# A nanobody against a cupin domain, mutation by mutation

The surface this nanobody covered was a stretch of strand and loop, rich in aromatic side chains and carrying two glutamates, on a cupin domain-containing protein from Pseudomonadota. All structures here were computed, and every binding outcome was inferred from them without any measurement.

Target: MPIHTLHFAPAACAPNHPRWPVILYLGAIPADEDAARAFETRFAAHGWQGGWRGEVYPYVHYHAHAHEVLGVARGRARLRLGAEAGRTVEVGPGDGILLPAGTAHQCLSATADFEVVAAYPPGQSPDLQTAPATEAQRRAIADLPAPPTDPLLGTGGAVAAHWAGHPPVSAGSGKLATLSRERLS

Starting nanobody: QVQLQESGGGLVQAGDSLRLSCAASGRTDSIKSVGWFRQAPGKEREFVAGINFIDGYAHYADFVKGRFTISRDNVKNTVYLQMNSLKPEDTAVYYCAASERHLVEFRPEDLDYWGQGTQVTVSS

Predicted structure:
């Protein structure tokens, strides 16, 4: 299963994540399976919660208080990830898309049958944001911890490999998050 | 199985307010979206307002913007339609409908469950 990472700089209309990439899992669910049920089962087995099936909004939006995984159950779509600082990706059945908090996303076009399965780490629910992030929202994005498990791969996996250096649960010391991000260069 | 029951309809005067309720029972944990639709005699059923449960995002038809508000009681499995500044043109049977999917648009064919409707009559 090919895994790709996409890092996005901040955009004018959305913050994107300051450290962590979007992770693409190409063909995570084999074509001969019920992909919707397979994604739901796998996300739940790895502790990801609050799931739903449905569509992706056609306008730029992000979540300041939740990481989000999308599994493509049916159809195909062109998704813009990262707004003007990002990329357009084409996705199809069995593909997984892991969006760290703050990542802009929108559906540019899709087949009529396009459907995703979504889920979130424990205790996270997606706030819908469509305006430039406030300073408080940028801090919330930077401070939201990485999940303990990869939604598709479980313990270790691509989250452990690419979202390494989990931020502290509390940033009560103030300036530490800024130094940590700058050390990644 | 999900069952939906509307309540709160009635006869009111133009300019009055009404609050419709849609109570869900059965396998309510499967519901991700609820919409209100209306049908006047001789007209087709039309979308009024809808809400997605995961993000709380509300959708409104152009004709009701600013007058109606959809909301959800997370605890009671109930969705409300607050209708203010009612007009005679708002006279219709109002239907609650639910989907097991997170919806971008509230098209009637995308709704899995329908209530029996509640009559709203607005007199001059």
């Amino acid at each position: 299963m090919p895994i790709h990472t996409l890092h996005f700089a901040p955009a004018a209309c959305a913050p994107n994540h300051p450290r962590w990439p979007v992770i693409l899992y190409l063909g995570a669910i084999p074509a001969d399976e019920d992909a919707a049920r397979a994604f739901e089962t796998r996300f739940a087995a790895h502790g990801w919660q609050g799931g739903w099936r449905g569509e992706v909004y056609p306008y730029v939006h992000y979540h300041a208080h939740a990481h989000e995984v999308l599994g493509v159950a049916r159809g195909r779509a062109r998704l813009r990830l990262g707004a003007e600082a990002g990329r357009t990706v084409e996705v199809g059945p069995g593909d997984g898309i892991l969006l760290p908090a703050g990542t802009a996303h929108q559906c540019l076009s899709a087949t009529a049958d396009f459907e995703v399965v979504a889920a979130y780490p424990p205790g996270q629910s997606p706030d819908l944001q469509t305006a430039p992030a406030t300073e408080a929202q940028r801090r919330a994005i930077a401070d939201l911890p990485a999940p303990p498990t990869d939604p598709l791969l479980g313990t270790g996996g691509a989250v452990a490999a690419h979202w390494a250096g989990h931020p502290p649960v509390s940033a009560g010391s103030g300036k530490l998050a800024t130094l940590s991000r700058e050390r990644l260069s | 199985q999900v069952q939906l029951q509307e309540s709160g309809g009635g006869l009111v005067q133009a300019g009055d307010s009404l609050r419709l309720s849609c109570a869900a029972s059965g396998r309510t944990d499967s519901i991700k979206s609820v919409g209100w639709f209306r049908q006047a005699p001789g007209k087709e059923r039309e979308f009024v307002a809808g809400i997605n449960f995961i993000d709380g995002y509300a959708h409104y038809a152009d004709f009701v913007k600013g007058r109606f508000t959809i909301s959800r009681d997370n605890v009671k499995n109930t969705v409300y339609l607050q209708m203010n500044s009612l007009k005679p043109e708002d006279t219709a049977v109002y239907y609650c409908a639910a989907s097991e999917r997170h919806l971008v648009e509230f098209r009637p064919e995308d709704l899995d469950y329908w209530g029996q409707g509640t009559q709203v009559t607005v007199s001059s």

Numbering runs sequentially along each chain, without an antibody scheme. Each mutant was built on the best design so far, the baseline, and compared with it. Mutated positions always belong to the binder.

## CDR2 and the target's aromatic patch

Changing D to V at position 55 sent predicted binding sharply down. The aspartate had packed against target Y57 and hydrogen-bonded to it. Valine cannot make that side-chain bond, which may be why the mutant had no reliable pose.

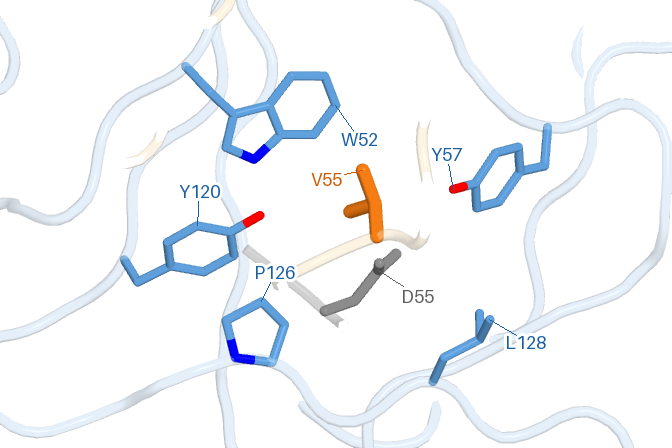
D to V at position 55 near target W52, Y57 and P126, with the old side chain gray, the new one orange and target residues blue. Throughout, dashed lines are the polar contacts of just the one model drawn; a bond that most other predictions lack is treated as absent in the text.

Carrying N to W at position 52, the binder was expected to attach far less firmly. The asparagine had also hydrogen-bonded to target Y57. No convincing complex emerged, perhaps because tryptophan was too bulky for the spot.

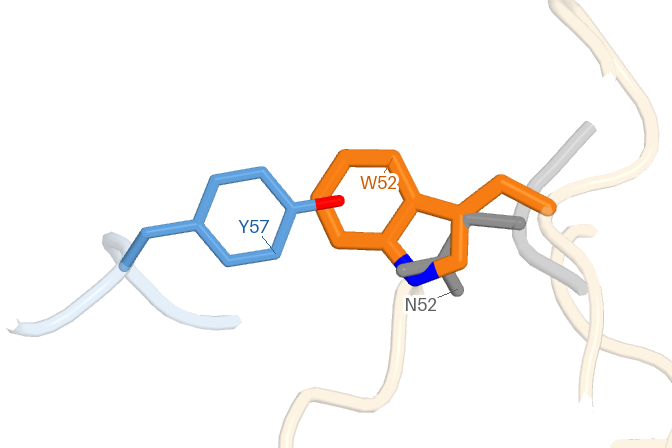
N to W at position 52, overlaid on the baseline pose beside target Y57.

The model said that I to S at position 54 with Y to S at position 57 greatly weakened the interface. The isoleucine had lain against target W52, Y120 and P126, and the tyrosine against target Y57, Y59 and L128. Two serines offered much less packing surface and the pose became uncertain, though neither could be blamed individually.

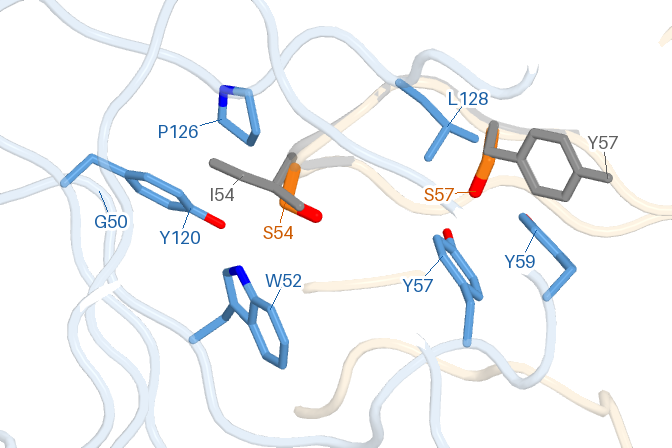
Serines at positions 54 and 57, overlaid on the baseline pose near target W52, Y57, Y120 and L128.

## CDR3 and CDR1 beside target W52

With H to V at position 102, computed engagement was greatly reduced. The histidine had touched target W52 and Y57, hydrogen-bonded to Y57, and paired its backbone with target R53 and E55. Valine gave no dependable pose. It lacks the polar ring, and its branching may have crowded the backbone pairing.

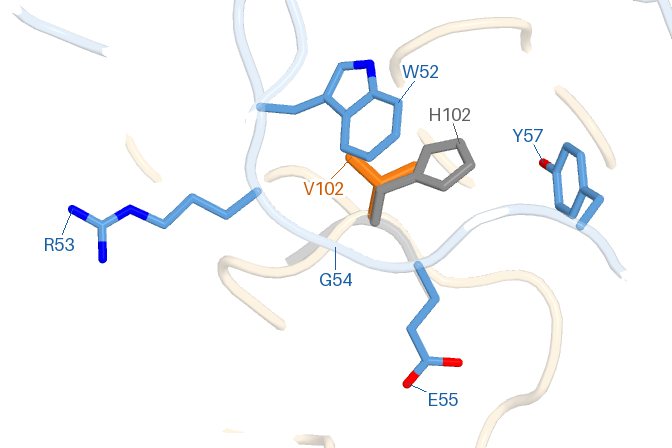
H to V at position 102, overlaid on the baseline pose along target W52 to E55 and Y57.

Making K to E at position 32 along with Y to Q at position 57 cut predicted binding heavily. The lysine had rested on target W52, and the tyrosine on target Y57, Y59 and L128. The model could not place this mutant confidently, and the charge reversal could not be separated from the loss of the ring.

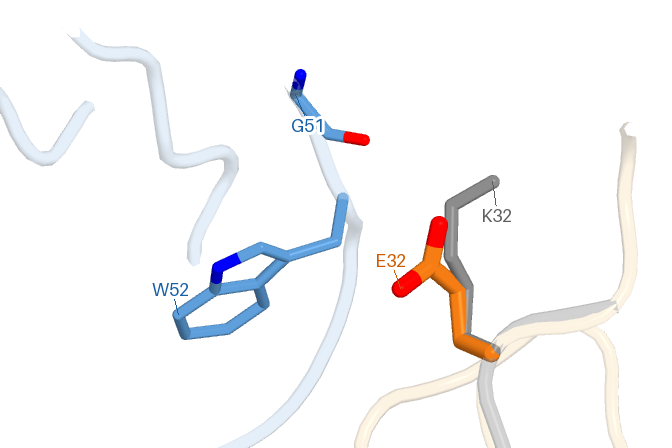
K to E at position 32, overlaid on the baseline pose near target G51 and W52.

Given S to I at position 30 and E to G at position 105, the binder was predicted to hold more firmly, and this became the baseline. Neither position touched the target consistently before or after, so direct contacts did not explain the gain. Elsewhere, binder V104 reached target V56, while binder D110 came near the like-charged target E55. Removing an acid or loosening CDR3 might have helped, but neither mutation was tested alone.

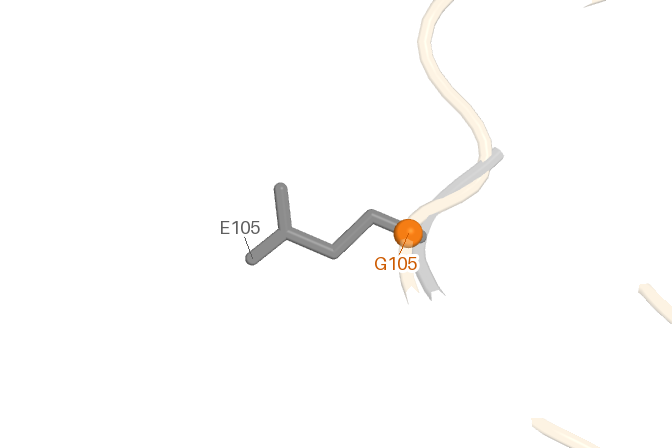
E to G at position 105, with no target residue close enough to draw.

## Around target E55 and Y57

In the model, N to H at position 52 weakened the interface severely. Histidine kept the hydrogen bond to target Y57 and added packing against it, while binder V104 lost target V56 and gained a backbone hydrogen bond to target E55. These contacts hardly explained the drop, although both replacements at position 52 suggested that a ring fitted poorly.

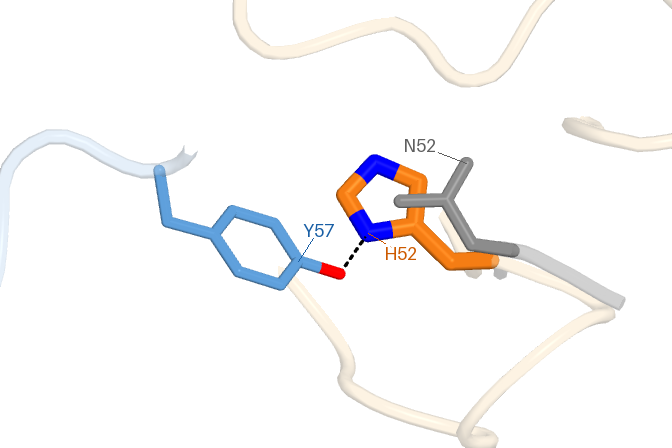
N to H at position 52 beside target Y57.

V to A at position 104 improved computed engagement and was carried forward. Valine had packed against target E55, V56, Y57 and P58. Alanine kept only E55 and Y57, but its backbone and that of binder G105 now hydrogen-bonded to E55. The smaller side chain probably let the loop settle closer.

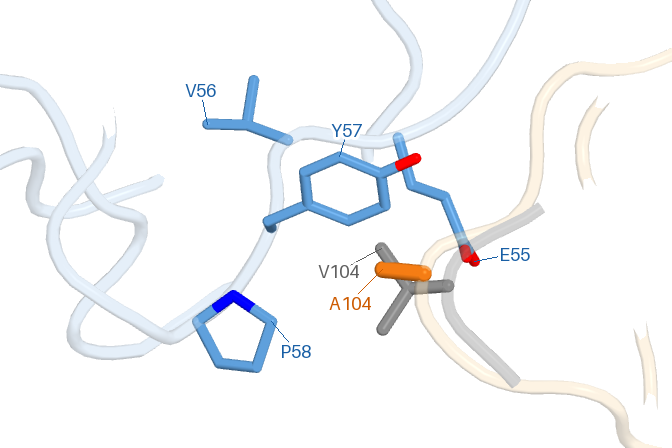
V to A at position 104 beside target E55, V56, Y57 and P58.

Pairing H to L at position 102 with L to H at position 103 lowered predicted binding drastically, leaving no credible pose. L103 had only grazed target E55 and Y57, whereas H102 had bonded to target R53, E55 and Y57. Losing H102 was the likelier cause, given the earlier valine result, but this pair could not prove it.

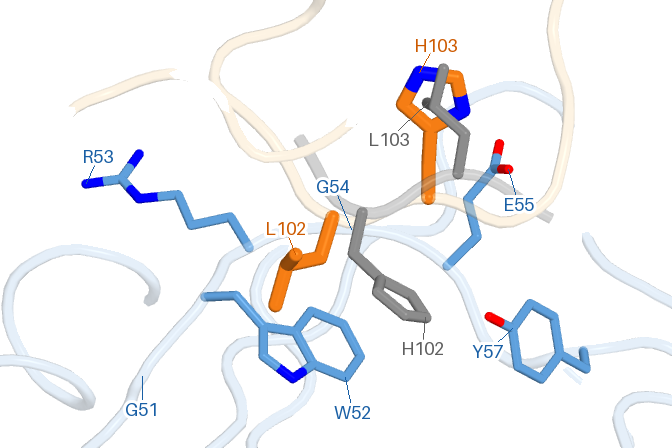
H to L at position 102 and L to H at position 103, overlaid on the baseline pose near target W52, E55 and Y57.

Carrying R to M at position 101 and L to F at position 103, the binder was expected to attach much more weakly. The arginine had packed on target G54 and formed a salt bridge with target E115, despite lying near the positive target R74. Methionine cannot form that bridge, though a bulkier ring at the marginal position 103 may also have contributed to the uncertain pose.

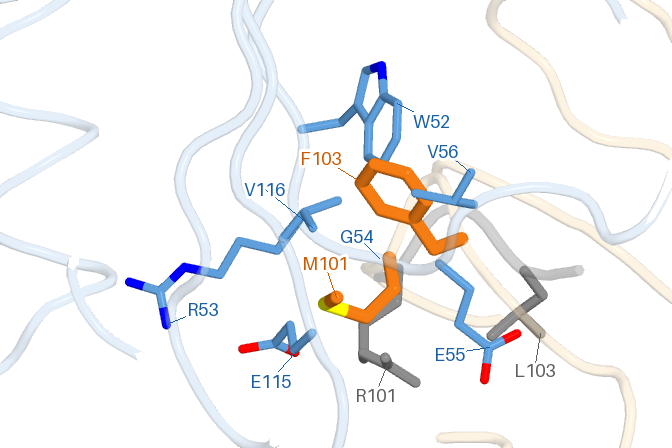
R to M at position 101 and L to F at position 103, overlaid on the baseline pose near target G54, E55 and E115.

## The patch from target Y59 to L128

The model said that Y to G at position 57 strengthened the interface, making this the new baseline. Glycine only brushed target Y57 and L128, where tyrosine had packed against both and against target Y59. Binder H102 also stopped packing on target Y57. However, binder H59 gained a hydrogen bond to target Y59, and binder I54 and D55 gained packing on target Y120 and P126, respectively. Extra room or backbone freedom plausibly let CDR2 reseat itself.

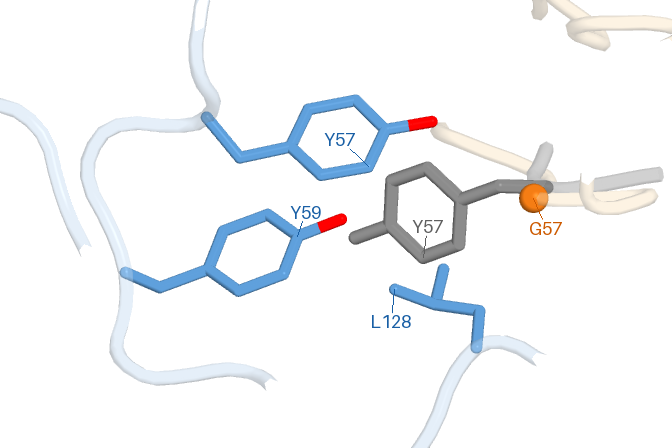
Y to G at position 57 near target Y57, Y59 and L128.

With G to L at position 57 and A to L at position 104, computed engagement fell steeply and no trustworthy pose remained. The glycine had made little contact, while the alanine had sat against target E55 and Y57. Both sites had benefited from shrinking, so either leucine could have obstructed the fit.

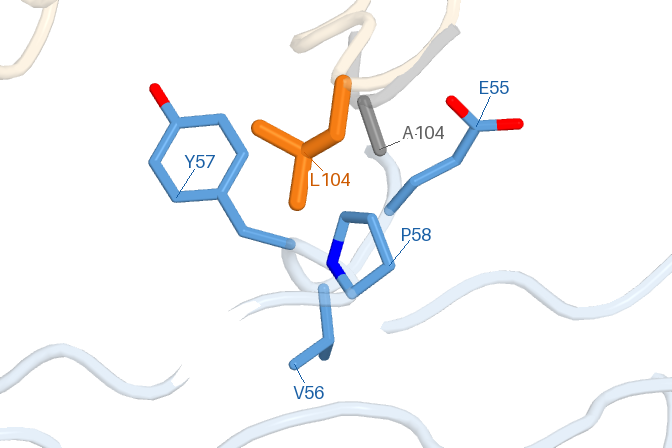
A to L at position 104, overlaid on the baseline pose beside target E55 to P58.

Changing D to F at position 55 drove predicted binding far down. The ring kept aspartate's packing on target Y57, P126 and L128 and added target W52, H63 and D127, but lost the side-chain hydrogen bond to Y57. Binder K32 left target W52, and binder I54 left target Y120 and P126. The ring apparently displaced its neighbours, and their new contacts with target Y57 did not compensate.

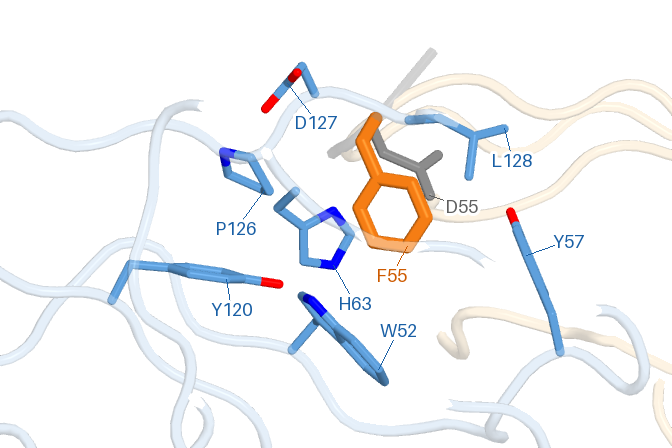
D to F at position 55 among target W52, Y57, H63, P126, D127 and L128.

Carrying I to Q at position 54, the binder was predicted to attach about as firmly, so the baseline stayed. Glutamine preserved the packing on target W52, Y120 and P126 and added a hydrogen bond to the backbone of target G50. That bond may simply have offset the cost of burying a polar group.

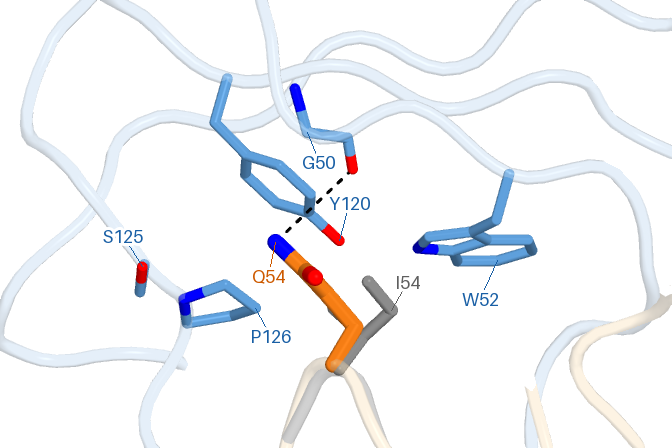
I to Q at position 54 near target G50, W52, Y120 and P126.

## The flanks at target E115 and P126

In the model, R to K at position 101 with H to A at position 102 weakened the interface. Lysine kept the salt bridge to target E115 but lost target G54 and lay near target R74. Alanine retained the backbone pairing and the contact with target W52, but not the hydrogen bond to target Y57. Binder K32 and I54 also lost packing, while binder R107 reached target A112. The surviving bridge and pairing may explain why a pose persisted.

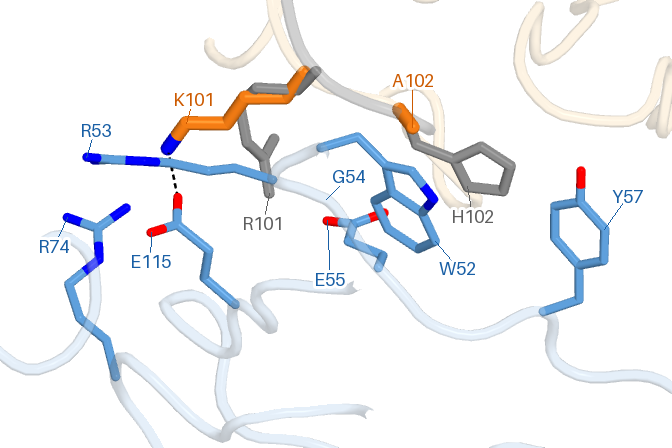
R to K at position 101 and H to A at position 102 near target W52, Y57, R74 and E115.

R to E at position 101 greatly reduced computed engagement, and the model found no convincing pose. Arginine's salt bridge partner, target E115, would now face another acid, with target E55 also nearby. Repulsion was the likely reason.

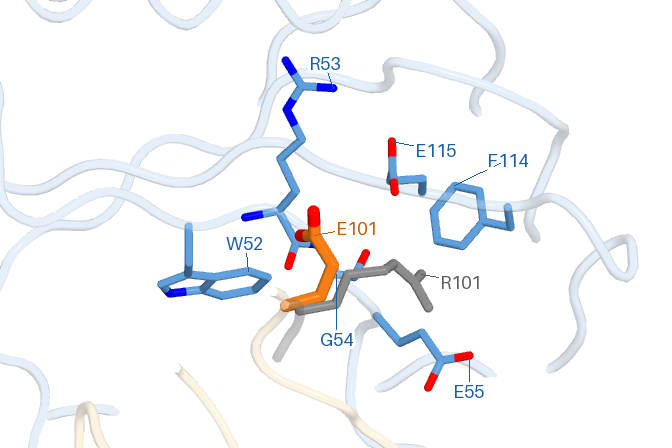
R to E at position 101, overlaid on the baseline pose near target G54, E55 and E115.

Changing D to Y at position 55 lowered predicted binding, though less than phenylalanine had. Tyrosine added packing on target H63 and D127 but lost the hydrogen bond to target Y57, and binder K32 and I54 again lost contacts. All three replacements at this position pointed to a need for a compact hydrogen-bonding side chain.

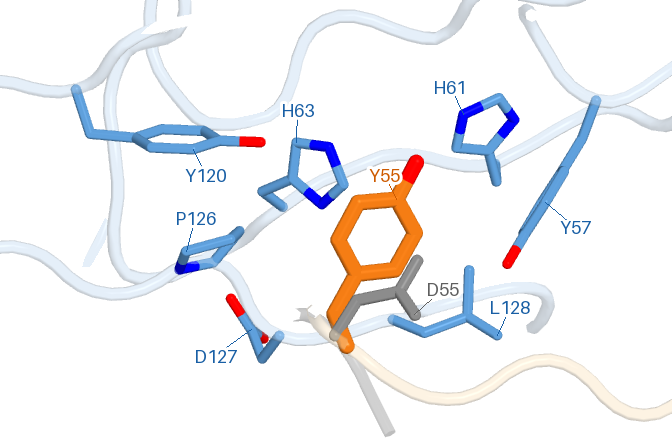
D to Y at position 55 among target Y57, H63, P126, D127 and L128.

## What this surface asks of a binder

The best design combined S to I at position 30, Y to G at position 57, V to A at position 104 and E to G at position 105. Its interface was modelled with confidence, and its predicted binding was far better than at the start.

Best design: QVQLQESGGGLVQAGDSLRLSCAASGRTDIIKSVGWFRQAPGKEREFVAGINFIDGGAHYADFVKGRFTISRDNVKNTVYLQMNSLKPEDTAVYYCAASERHLAGFRPEDLDYWGQGTQVTVSS

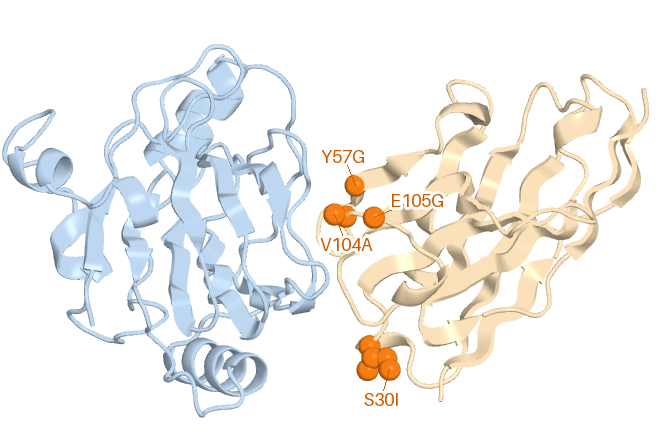
The whole final complex, with the target pale blue, the binder pale orange and side chains that differ from the start as orange spheres.

The predictions favored a binder that surrounded target Y57 with hydrogen bonds, from compact N52 and D55 and from H102, which also paired its backbone with target R53 and E55. They favored a positive side chain at position 101 facing target E115, with arginine in the best design. Position 54 suited a side chain long enough to cover target W52, Y120 and P126, either isoleucine or glutamine, while binder K32 also lay on W52.

Small residues were preferred at positions 57 and 104. In that setting binder H59 bonded to target Y59, and target E55 was held by the backbone of binder A104 and G105 and a salt bridge from binder R107. The predictions argued against rings at positions 52 and 55, valine at 55 or 102, an acid at 101, and putting bulk back at 57 and 104 together.